User: Which surface of its target, the omega subunit of DNA-directed RNA polymerase from Planctomycetota, does this antibody Fv cover?

Target: MEELKEEYIINKVGGRFKLSTLIQKRLVALNAGSRPLVTIASENKMEIVLEEIKQDKIHLDMSNEVRITGEGEGGQFFDDFGGDL

Starting Fv: VH: QVQLQESGPGLVAPSQSLSITCTVSGFTSFLDFDNWVRQPPGKGLEWLGMIDSGGDTAYNSALKSRLSISKDNSKSQVFLKMNSLHTDDTARYYCARNILLLNQYWGQGTTLTVSS VL: DIVLTQSPASLSASVGETVTITCRASGNVGAYSAWYQQKQGKSPQLLVYYYSNLADGVPSRFSGSGSGTQYSLKINSLQPEDFGSYYCQHFENFIWTFGGGTKLEIK

The predicted pose of the binder on its target:
């Protein structure tokens, strides 16, 4: 059960190294005060980041930097509410 | 909590092969990365290679023709093999586990002497 | 492969002084930087990652900085327990690379 969920998220991101990079960089951002992009019952930051990935809220760009998925295609007003600048 | 302990032969003759075992206890995850690092006496750290929880490996490009890293998840063991030893391979050998990239645990290391 | 050139190779300083160790990379490290401390007879320990983030339990007298191809470790107000060796690292795409190290001796 958990192994199938783990393999899904690994494949979604493109491998264990990329997944670990995305999680680690996002955890650093949350610890520095960035807002969660999902609402879940848990305050556990690891669970928050995994849900952000499952819901396609974040990804790694080609330079291995964390980006909010879908940002910039909906217009500039969208970014005024805490999106990536 | 994770604990790592290296065990190896201590003394090996030149041209023979090295086998070192890292025994890992405590937490495991699907994002564990196990690394091997060596340190010759009085010198700096040299990365040898790694194996991830899925068995994928990467090696130091200067050494990779002589290296093999493997693991046995059922025994919680990671193995380093190095062929064609020479005296420059004398060093302390460490295993280390990263959970994600930055949550690190190191063994105490084990000394290998390559001497006739 | 990234090559890291660390300077100085050795350093003597008194308790209470401030020291800086520098690492230069042969290419852009993309924020995948770290600093390690190794006390004599002990395993290495992570001090700083992503240029400036302190690992858990590291005293605030340690700080890191840098970008691109150069990054530094600064130790304010040296304490007796700070002597030992320091290594810079690059860690991207499965590959770890260490600098040559700096031996810090406290007078």
């Amino acid at each position: 059960m958990e192994e199938l969920k783990e393999e899904y998220i690994i494949n979604k991101v493109g491998g264990r190294f990329k997944l670990s990079t995305l999680i680690q960089k996002r955890l650093v951002a949350l610890n520095a005060g960035s807002r969660p992009l999902v609402t879940i019952a848990s305050e556990n930051k690891m669970e928050i980041v995994l849900e952000e990935i499952k819901q396609d809220k974040i990804h790694l760009d080609m330079s291995n930097e964390v980006r909010i998925t879908g940002e910039g295609e909906g217009g500039q007003f969208f970014d005024d509410f805490g999106g990536d600048l | 909590q994770v604990q790592l302990q290296e065990s190896g032969p201590g003394l090996v003759a030149p041209s023979q092969s090295l086998s070192i075992t890292c025994t890992v206890s405590g937490f495991t995850s699907f994002l564990d990365f196990d690394n091997w690092v060596r340190q010759p006496p009085g010198k700096g750290l040299e990365w040898l290679g790694m194996i991830d929880s899925g068995g994928d490996t990467a090696y130091n490009s200067a050494l990779k023709s002589r290296l093999s890293i493997s693991k046995d998840n059922s025994k919680s063991q990671v193995f380093l093999k190095m062929n064609s030893l020479h005296t420059d391979d004398t060093a302390r050998y460490y295993c280390a586990r990263n959970i994600l990239l930055l949550n690190q645990y190191w063994g105490q290391g084990t000394t290998l002497t390559v001497s006739s | 492969d990234i090559v890291l050139t660390q300077s100085p190779a050795s350093l003597s300083a008194s308790v209470g002084e401030t020291v800086t160790i520098t690492c230069r990379a042969s290419g852009n490290v993309g924020a995948y930087s770290a600093w390690y401390q190794q006390k004599q007879g002990k395993s290495p320990q992570l001090l700083v990652y992503y240029y400036s983030n302190l690992a858990d339990g590291v005293p605030s007298r340690f700080s890191g900085s840098g970008s691109g191809t150069q990054y530094s470790l600064k130790i304010n107000s040296l304490q007796p327990e700070d002597f030992g060796s320091y290594y810079c690292q690059h860690f991207e795409n499965f590959i770890w690379t260490f600098g040559g190290g700096t031996k810090l001796e406290i007078k």

Advisor: Mostly a helical face running from R16 to V28. Heavy F30, L31 and F33 gather around R16, heavy CDR3 lies over S20 to Q24, and light Y32 and Y50 cover the stretch from Q24 to V28. Numbering is sequential along each chain, and residues without a heavy or light label are the target's. Every structure and outcome here is computed, and nothing is measured.

User: What do heavy G54->N and light E92->V do? The old residues only graze R16 and F17, respectively.

Advisor: Computed binding goes down. The asparagine rests against R16 and the valine against F17, so the closer contacts don't explain the loss. The starting design remains the incumbent, the best so far.

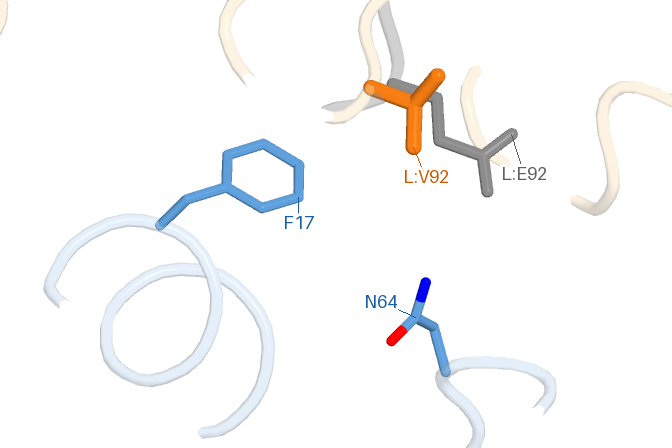
Light E92->V near F17 and N64, with the old side chain gray, the new one orange and target residues blue. Only one of the repeated predictions is pictured each time, with dashes for its possible hydrogen bonds; the discussion ignores those that don't recur across predictions.

User: Next come heavy I99->F, where the isoleucine has no lasting contact, and light F94->L, which sits on F17.

Advisor: The pair is expected to help, and becomes the incumbent. Heavy F99 reaches M46, light L94 still meets F17, and light W96 and N53 join in at F17 and V28. Added nonpolar contact may be the reason, though neither substitution is tested alone.

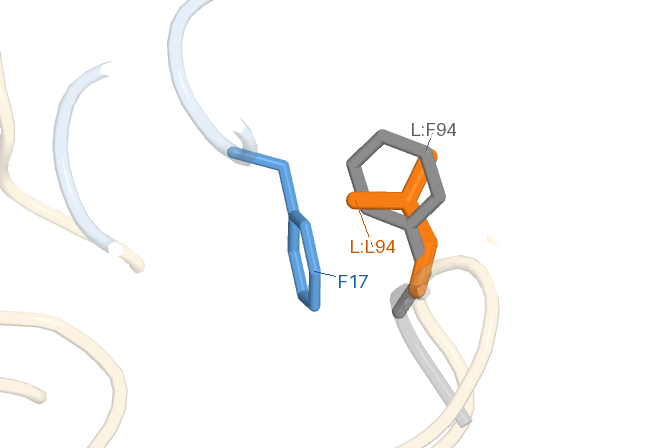
Light F94->L beside F17.

User: How about heavy S53->L with light S33->L and F91->S? The heavy serine hydrogen-bonds to R16, and the other two have no steady contact.

Advisor: Predicted binding is improved, and all three carry forward. The pose shifts: heavy L53 lies along R16, light S91 makes a backbone hydrogen bond with Q24, and light L33 stays off the target. Heavy M50 and D52 gain F17 while heavy L101 loses it. The benefit plausibly comes from this overall reseating.

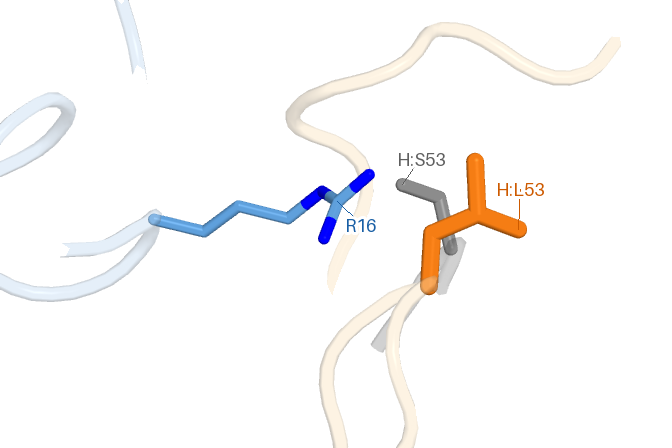
Heavy S53->L beside R16.

User: Heavy D52 now touches R16 and F17, and light A31 touches V28. What about heavy D52->W with light A31->L?

Advisor: That is predicted to impair binding severely, and no reliable complex emerges. Both residues grow, so crowding is a reasonable guess, as is losing a negative charge beside R16.

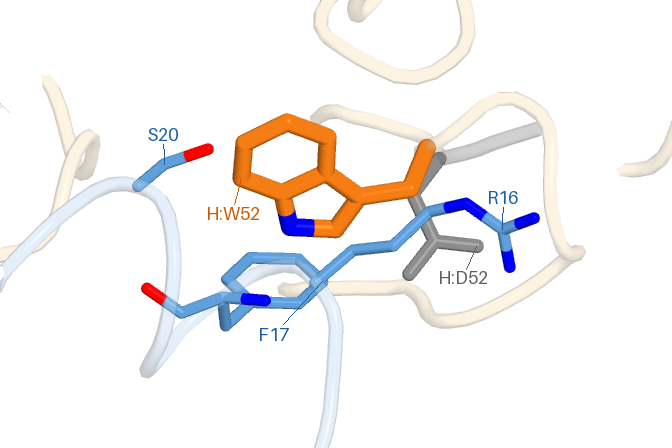
Heavy D52->W, overlaid on the earlier design's pose, with R16, F17 and S20.

User: And heavy G54->E with light Y32->K? The glycine brushes R16, while the tyrosine spans Q24, K25 and V28.

Advisor: Computed binding falls sharply, again without a trustworthy pose. Lysine would replace a broad ring with a positive charge next to K25. The glycine may matter too, since both variants replacing it lose ground.

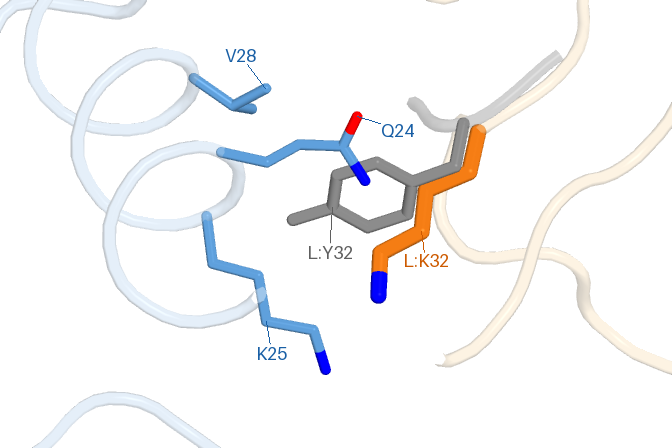
Light Y32->K, overlaid on the earlier design's pose, with Q24, K25 and V28.

User: Take heavy L31->W and T57->H with light A31->Y. The leucine contacts R16 and L19, the threonine skims F17, and the alanine meets V28.

Advisor: These are expected to hurt a great deal. Heavy W31 leaves R16 for L4, L19 and I23, heavy H57 still skims F17, and light Y31 covers V28 and A32. Backbone hydrogen bonds from heavy F30 to R16 and light E92 to Q24 vanish, suggesting that the extra bulk displaces the loops.

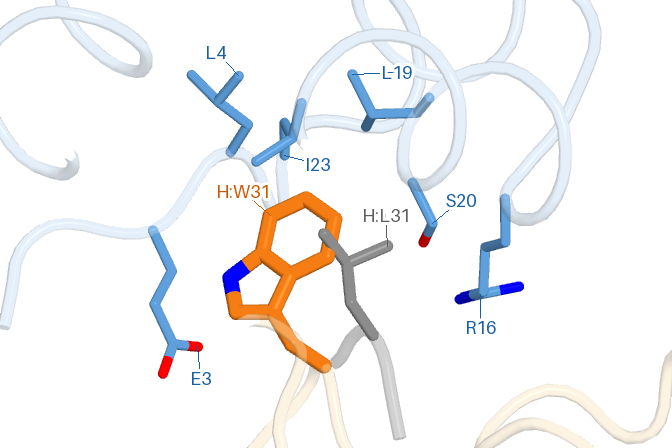
Heavy L31->W among L4, R16, L19 and I23.

User: What of heavy L101->F, at the fringe of Q24, with light Y32->F, over Q24, K25 and V28?

Advisor: Predicted binding is essentially unchanged, so the incumbent stays. Both phenylalanines keep the old contacts. Heavy L100 gains M46, while light S91 and E92 lose their backbone hydrogen bonds with Q24. The tyrosine's hydroxyl appears dispensable.

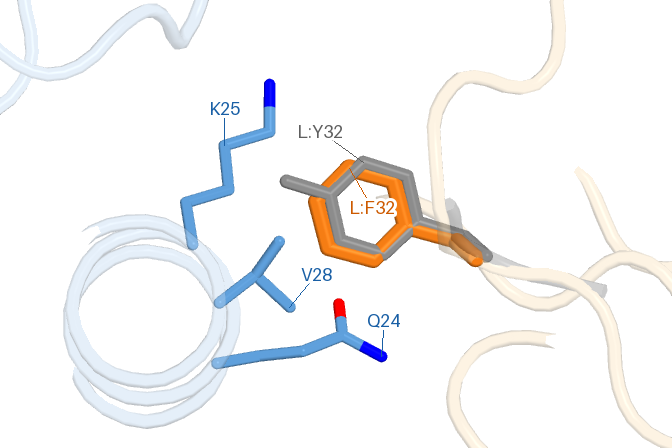
Light Y32->F against Q24, K25 and V28.

User: Suppose heavy F33->S accompanies light Y32->G. The first ring touches R16, F17 and S20, and the second Q24, K25 and V28.

Advisor: Predicted binding is greatly reduced, and the binder has no dependable placement. Each chain loses a broad packing surface that such small residues probably cannot replace, though their shares of the loss are unknown.

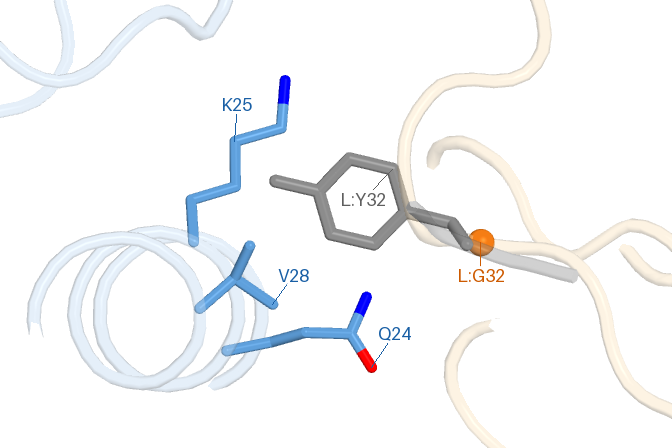
Light Y32->G, overlaid on the earlier design's pose, with Q24, K25 and V28.

User: Now light E92->Q and L94->Y. The glutamate has a salt bridge to K25 and a backbone hydrogen bond with Q24, and lies near the like-charged E65. The leucine touches F17 and S20.

Advisor: The variant is predicted to impair binding. Light Q92 only grazes Q24 and K25, and light Y94 keeps F17 but loses S20. Removing the charge may cost more at K25 than it relieves at E65.

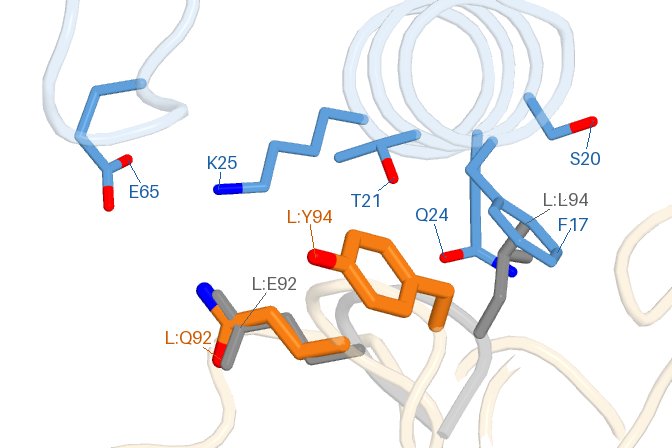
Light E92->Q and L94->Y with F17, S20, Q24, K25 and E65.

User: Heavy F30 lies against E6 and I10, with a backbone hydrogen bond to R16. What if heavy F30->Y joins light Y32->F, over Q24, K25 and V28?

Advisor: Computed binding holds about level, and neither is adopted. Both rings retain their contacts, while heavy L100 gains Q24 and M46, and light S91 and E92 again lose their bonds with Q24. Either aromatic seems acceptable at both positions.

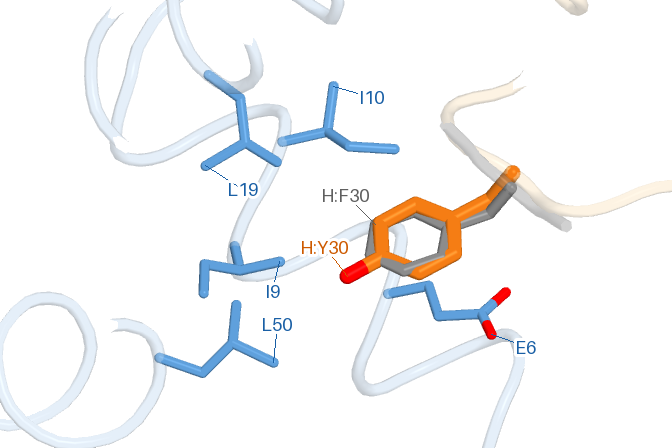
Heavy F30->Y near E6, I9, I10 and L19.

User: Consider heavy D52->P with light E92->A and L94->F. These positions contact R16 and F17, Q24 and K25, and F17 and S20, respectively.

Advisor: Computed binding drops steeply. Heavy P52 keeps only F17, light A92 loses touch with the target, and light F94 preserves the leucine's contacts. Removing acids beside both R16 and K25 is a likely cause, and proline may also distort its loop.

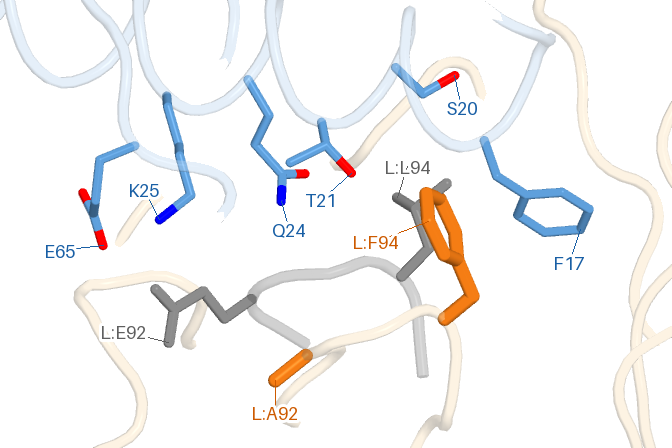
Light L94->F and E92->A with F17, S20, Q24, K25 and E65.

User: What about heavy F33->Y and D52->S with light Y50->F? Both heavy residues touch R16 and F17, the ring also S20, and the light tyrosine meets Q24 and V28.

Advisor: The combination is expected to hurt. Heavy Y33 hydrogen-bonds to S20 and the R16 backbone, and light F50 adds L27. But heavy S52 hardly reaches R16, and heavy L31 and L53 lose it. The new bonds apparently don't make up for looser packing around that arginine.

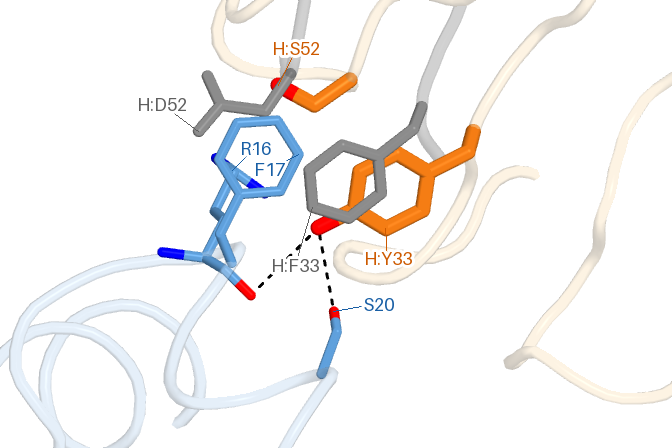
Heavy F33->Y and D52->S with R16, F17 and S20.

User: And heavy F33->W, over R16, F17 and S20, with light E92->D, at the K25 salt bridge?

Advisor: Predicted binding is reduced substantially. Neither new residue holds a steady contact, and heavy L31 and L53 come away from R16. Tryptophan may be too large for its site, and aspartate too short to reach K25.

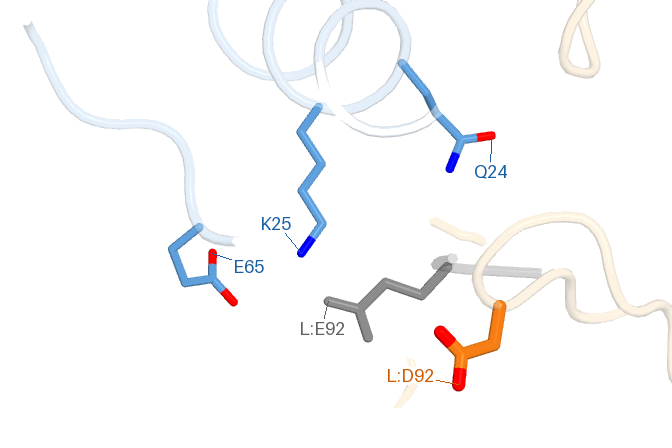
Light E92->D with Q24, K25 and E65.

User: How does heavy N98->S fare with light Y50->Q? The asparagine has no stable contact, and the tyrosine rests on Q24 and V28.

Advisor: Computed binding goes up, making this the incumbent. Light Q50 keeps V28 and hydrogen-bonds to N31, while the backbone hydrogen bond with Q24 passes from light E92 to light N93. An amide suits the polar N31, but heavy S98, though still off the target, could contribute by shaping its loop.

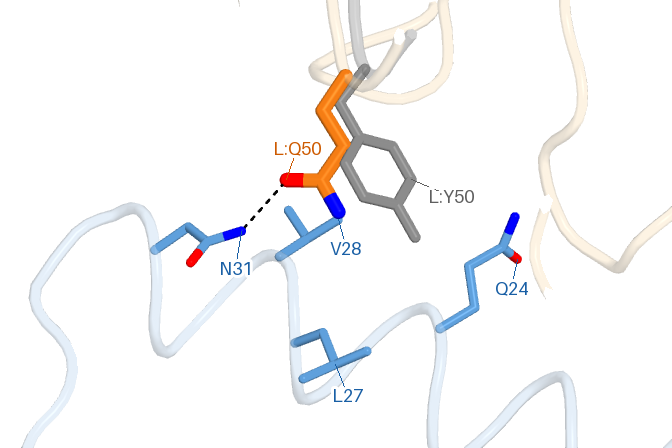
Light Y50->Q with Q24, L27, V28 and N31.

User: Next are heavy F33->I, on R16, F17 and S20, and heavy L101->F, where the leucine now lacks steady contact.

Advisor: They are predicted to impair binding badly. Heavy F101 reaches Q24 and L27, but heavy I33 loses all the ring's contacts, and heavy A58 leaves F17. Since heavy L101->F appears earlier in a neutral variant, the isoleucine is the likelier culprit.

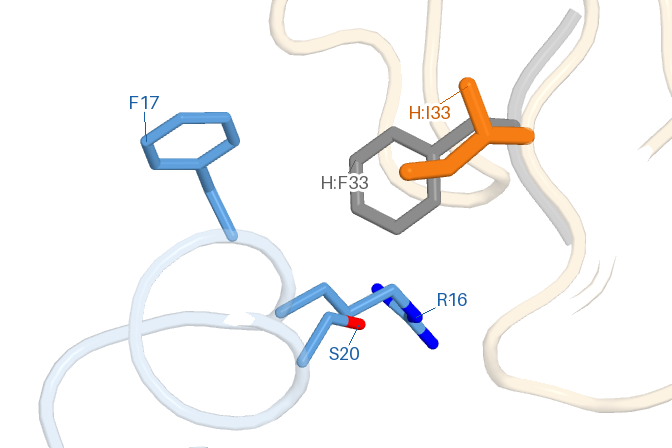
Heavy F33->I with R16, F17 and S20.

User: What if those same two come with light Q50->Y, replacing the glutamine that contacts V28 and N31?

Advisor: Predicted binding is again far below the incumbent's. Light Y50 regains Q24 but lacks the N31 bond, and light N93 loses hydrogen bonds with Q24 and K25. Heavy F101 only brushes Q24, and heavy I33 remains detached, a gap the tyrosine apparently cannot offset.

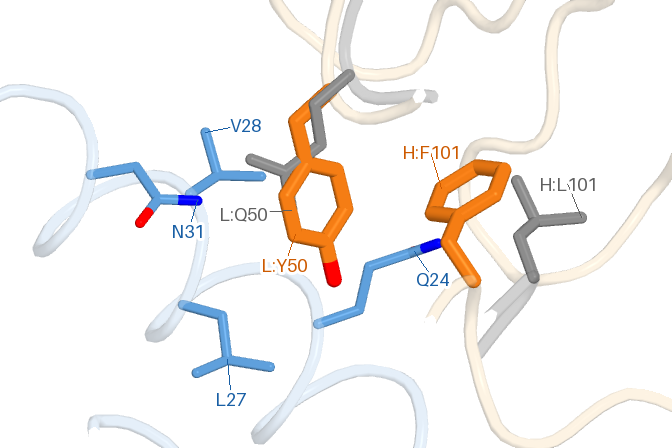
Light Q50->Y and heavy L101->F with Q24, L27, V28 and N31.

User: And heavy F33->L with heavy D56->G? Both old residues touch F17, and the ring also meets R16 and S20.

Advisor: Computed binding goes down. Neither replacement keeps steady contact, and heavy D52 and A58 also lose F17. The enclosure around F17 seems to open, and a hydrophobic side chain alone may not substitute for a flat ring.

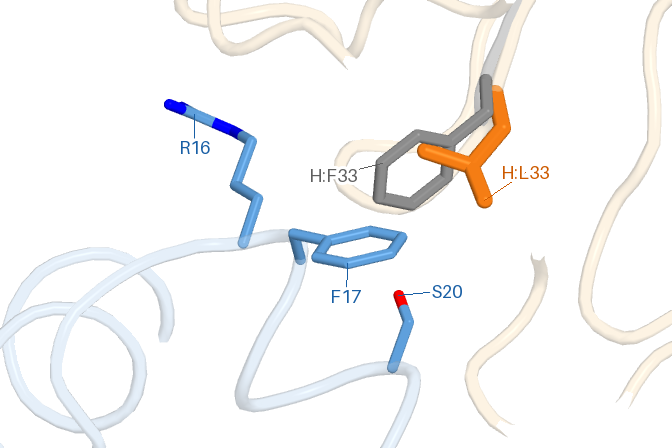
Heavy F33->L with R16, F17 and S20.

User: What about heavy F33->W with light Q50->V and N93->W? The ring covers R16, F17 and S20, the glutamine V28 and N31, and the asparagine bonds with Q24 and K25.

Advisor: This is expected to hurt considerably. The pose shifts, with light V50 on L27 and V28 and backbone-bonded to N31. Light W93 meets F17, but heavy M50, D52 and D56 lose it, and heavy W33 has no steady contact. The tryptophans may pry the heavy chain away.

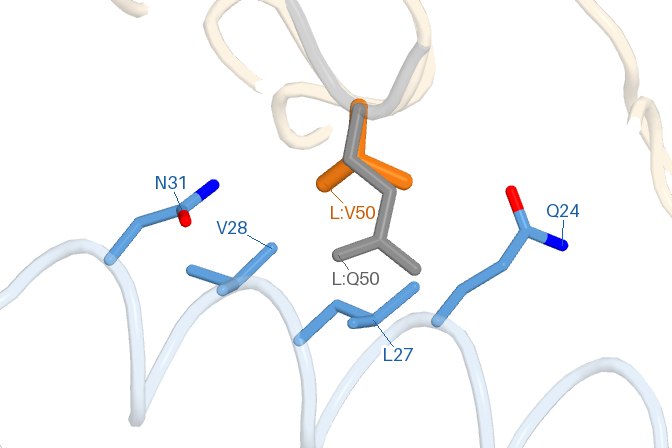
Light Q50->V with Q24, L27, V28 and N31, the old binder overlaid on the new pose.

User: Which design is best overall?

Advisor: The one carrying heavy S53->L, N98->S and I99->F with light S33->L, Y50->Q, F91->S and F94->L. Its predicted binding is far better than the start's, and its interface is modelled with confidence.

Final Fv: VH: QVQLQESGPGLVAPSQSLSITCTVSGFTSFLDFDNWVRQPPGKGLEWLGMIDLGGDTAYNSALKSRLSISKDNSKSQVFLKMNSLHTDDTARYYCARSFLLLNQYWGQGTTLTVSS VL: DIVLTQSPASLSASVGETVTITCRASGNVGAYLAWYQQKQGKSPQLLVYQYSNLADGVPSRFSGSGSGTQYSLKINSLQPEDFGSYYCQHSENLIWTFGGGTKLEIK

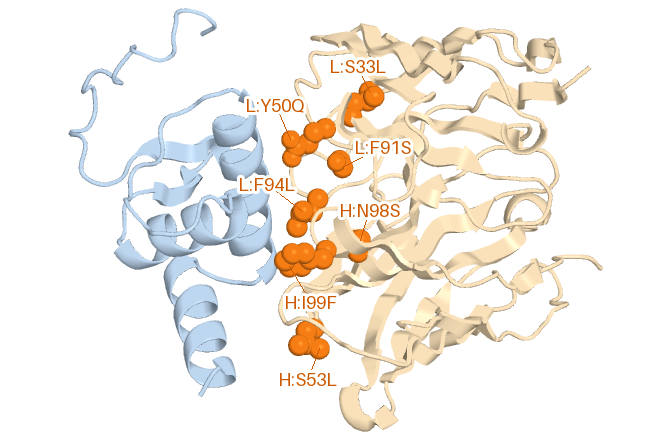
The whole final complex, with the target pale blue, the binder pale orange and side chains that differ from the start as orange spheres.

User: So what does this target want from a binder?

Advisor: The predictions favor close packing around R16 and F17, with phenylalanine at heavy 33, leucines at heavy 31 and 53, and aspartate at heavy 52. Heavy 30 takes phenylalanine or tyrosine against E6 and I10. Hydrophobic heavy F99 and L100 reach M46 and I23, and light L94 flanks F17.

Farther along the helix, they favor phenylalanine or tyrosine at light 32 over Q24, K25 and V28, glutamate at light 92 for K25, and glutamine at light 50 for N31. Light S91 and N93 supply backbone hydrogen bonds with Q24.

They argue against replacing heavy F33 or G54, removing the light 32 ring, altering heavy D52 or light E92, and enlarging position 31 in either chain. Because the substitutions always come in groups, each preference is an inference, best supported where it recurs, as at heavy 33.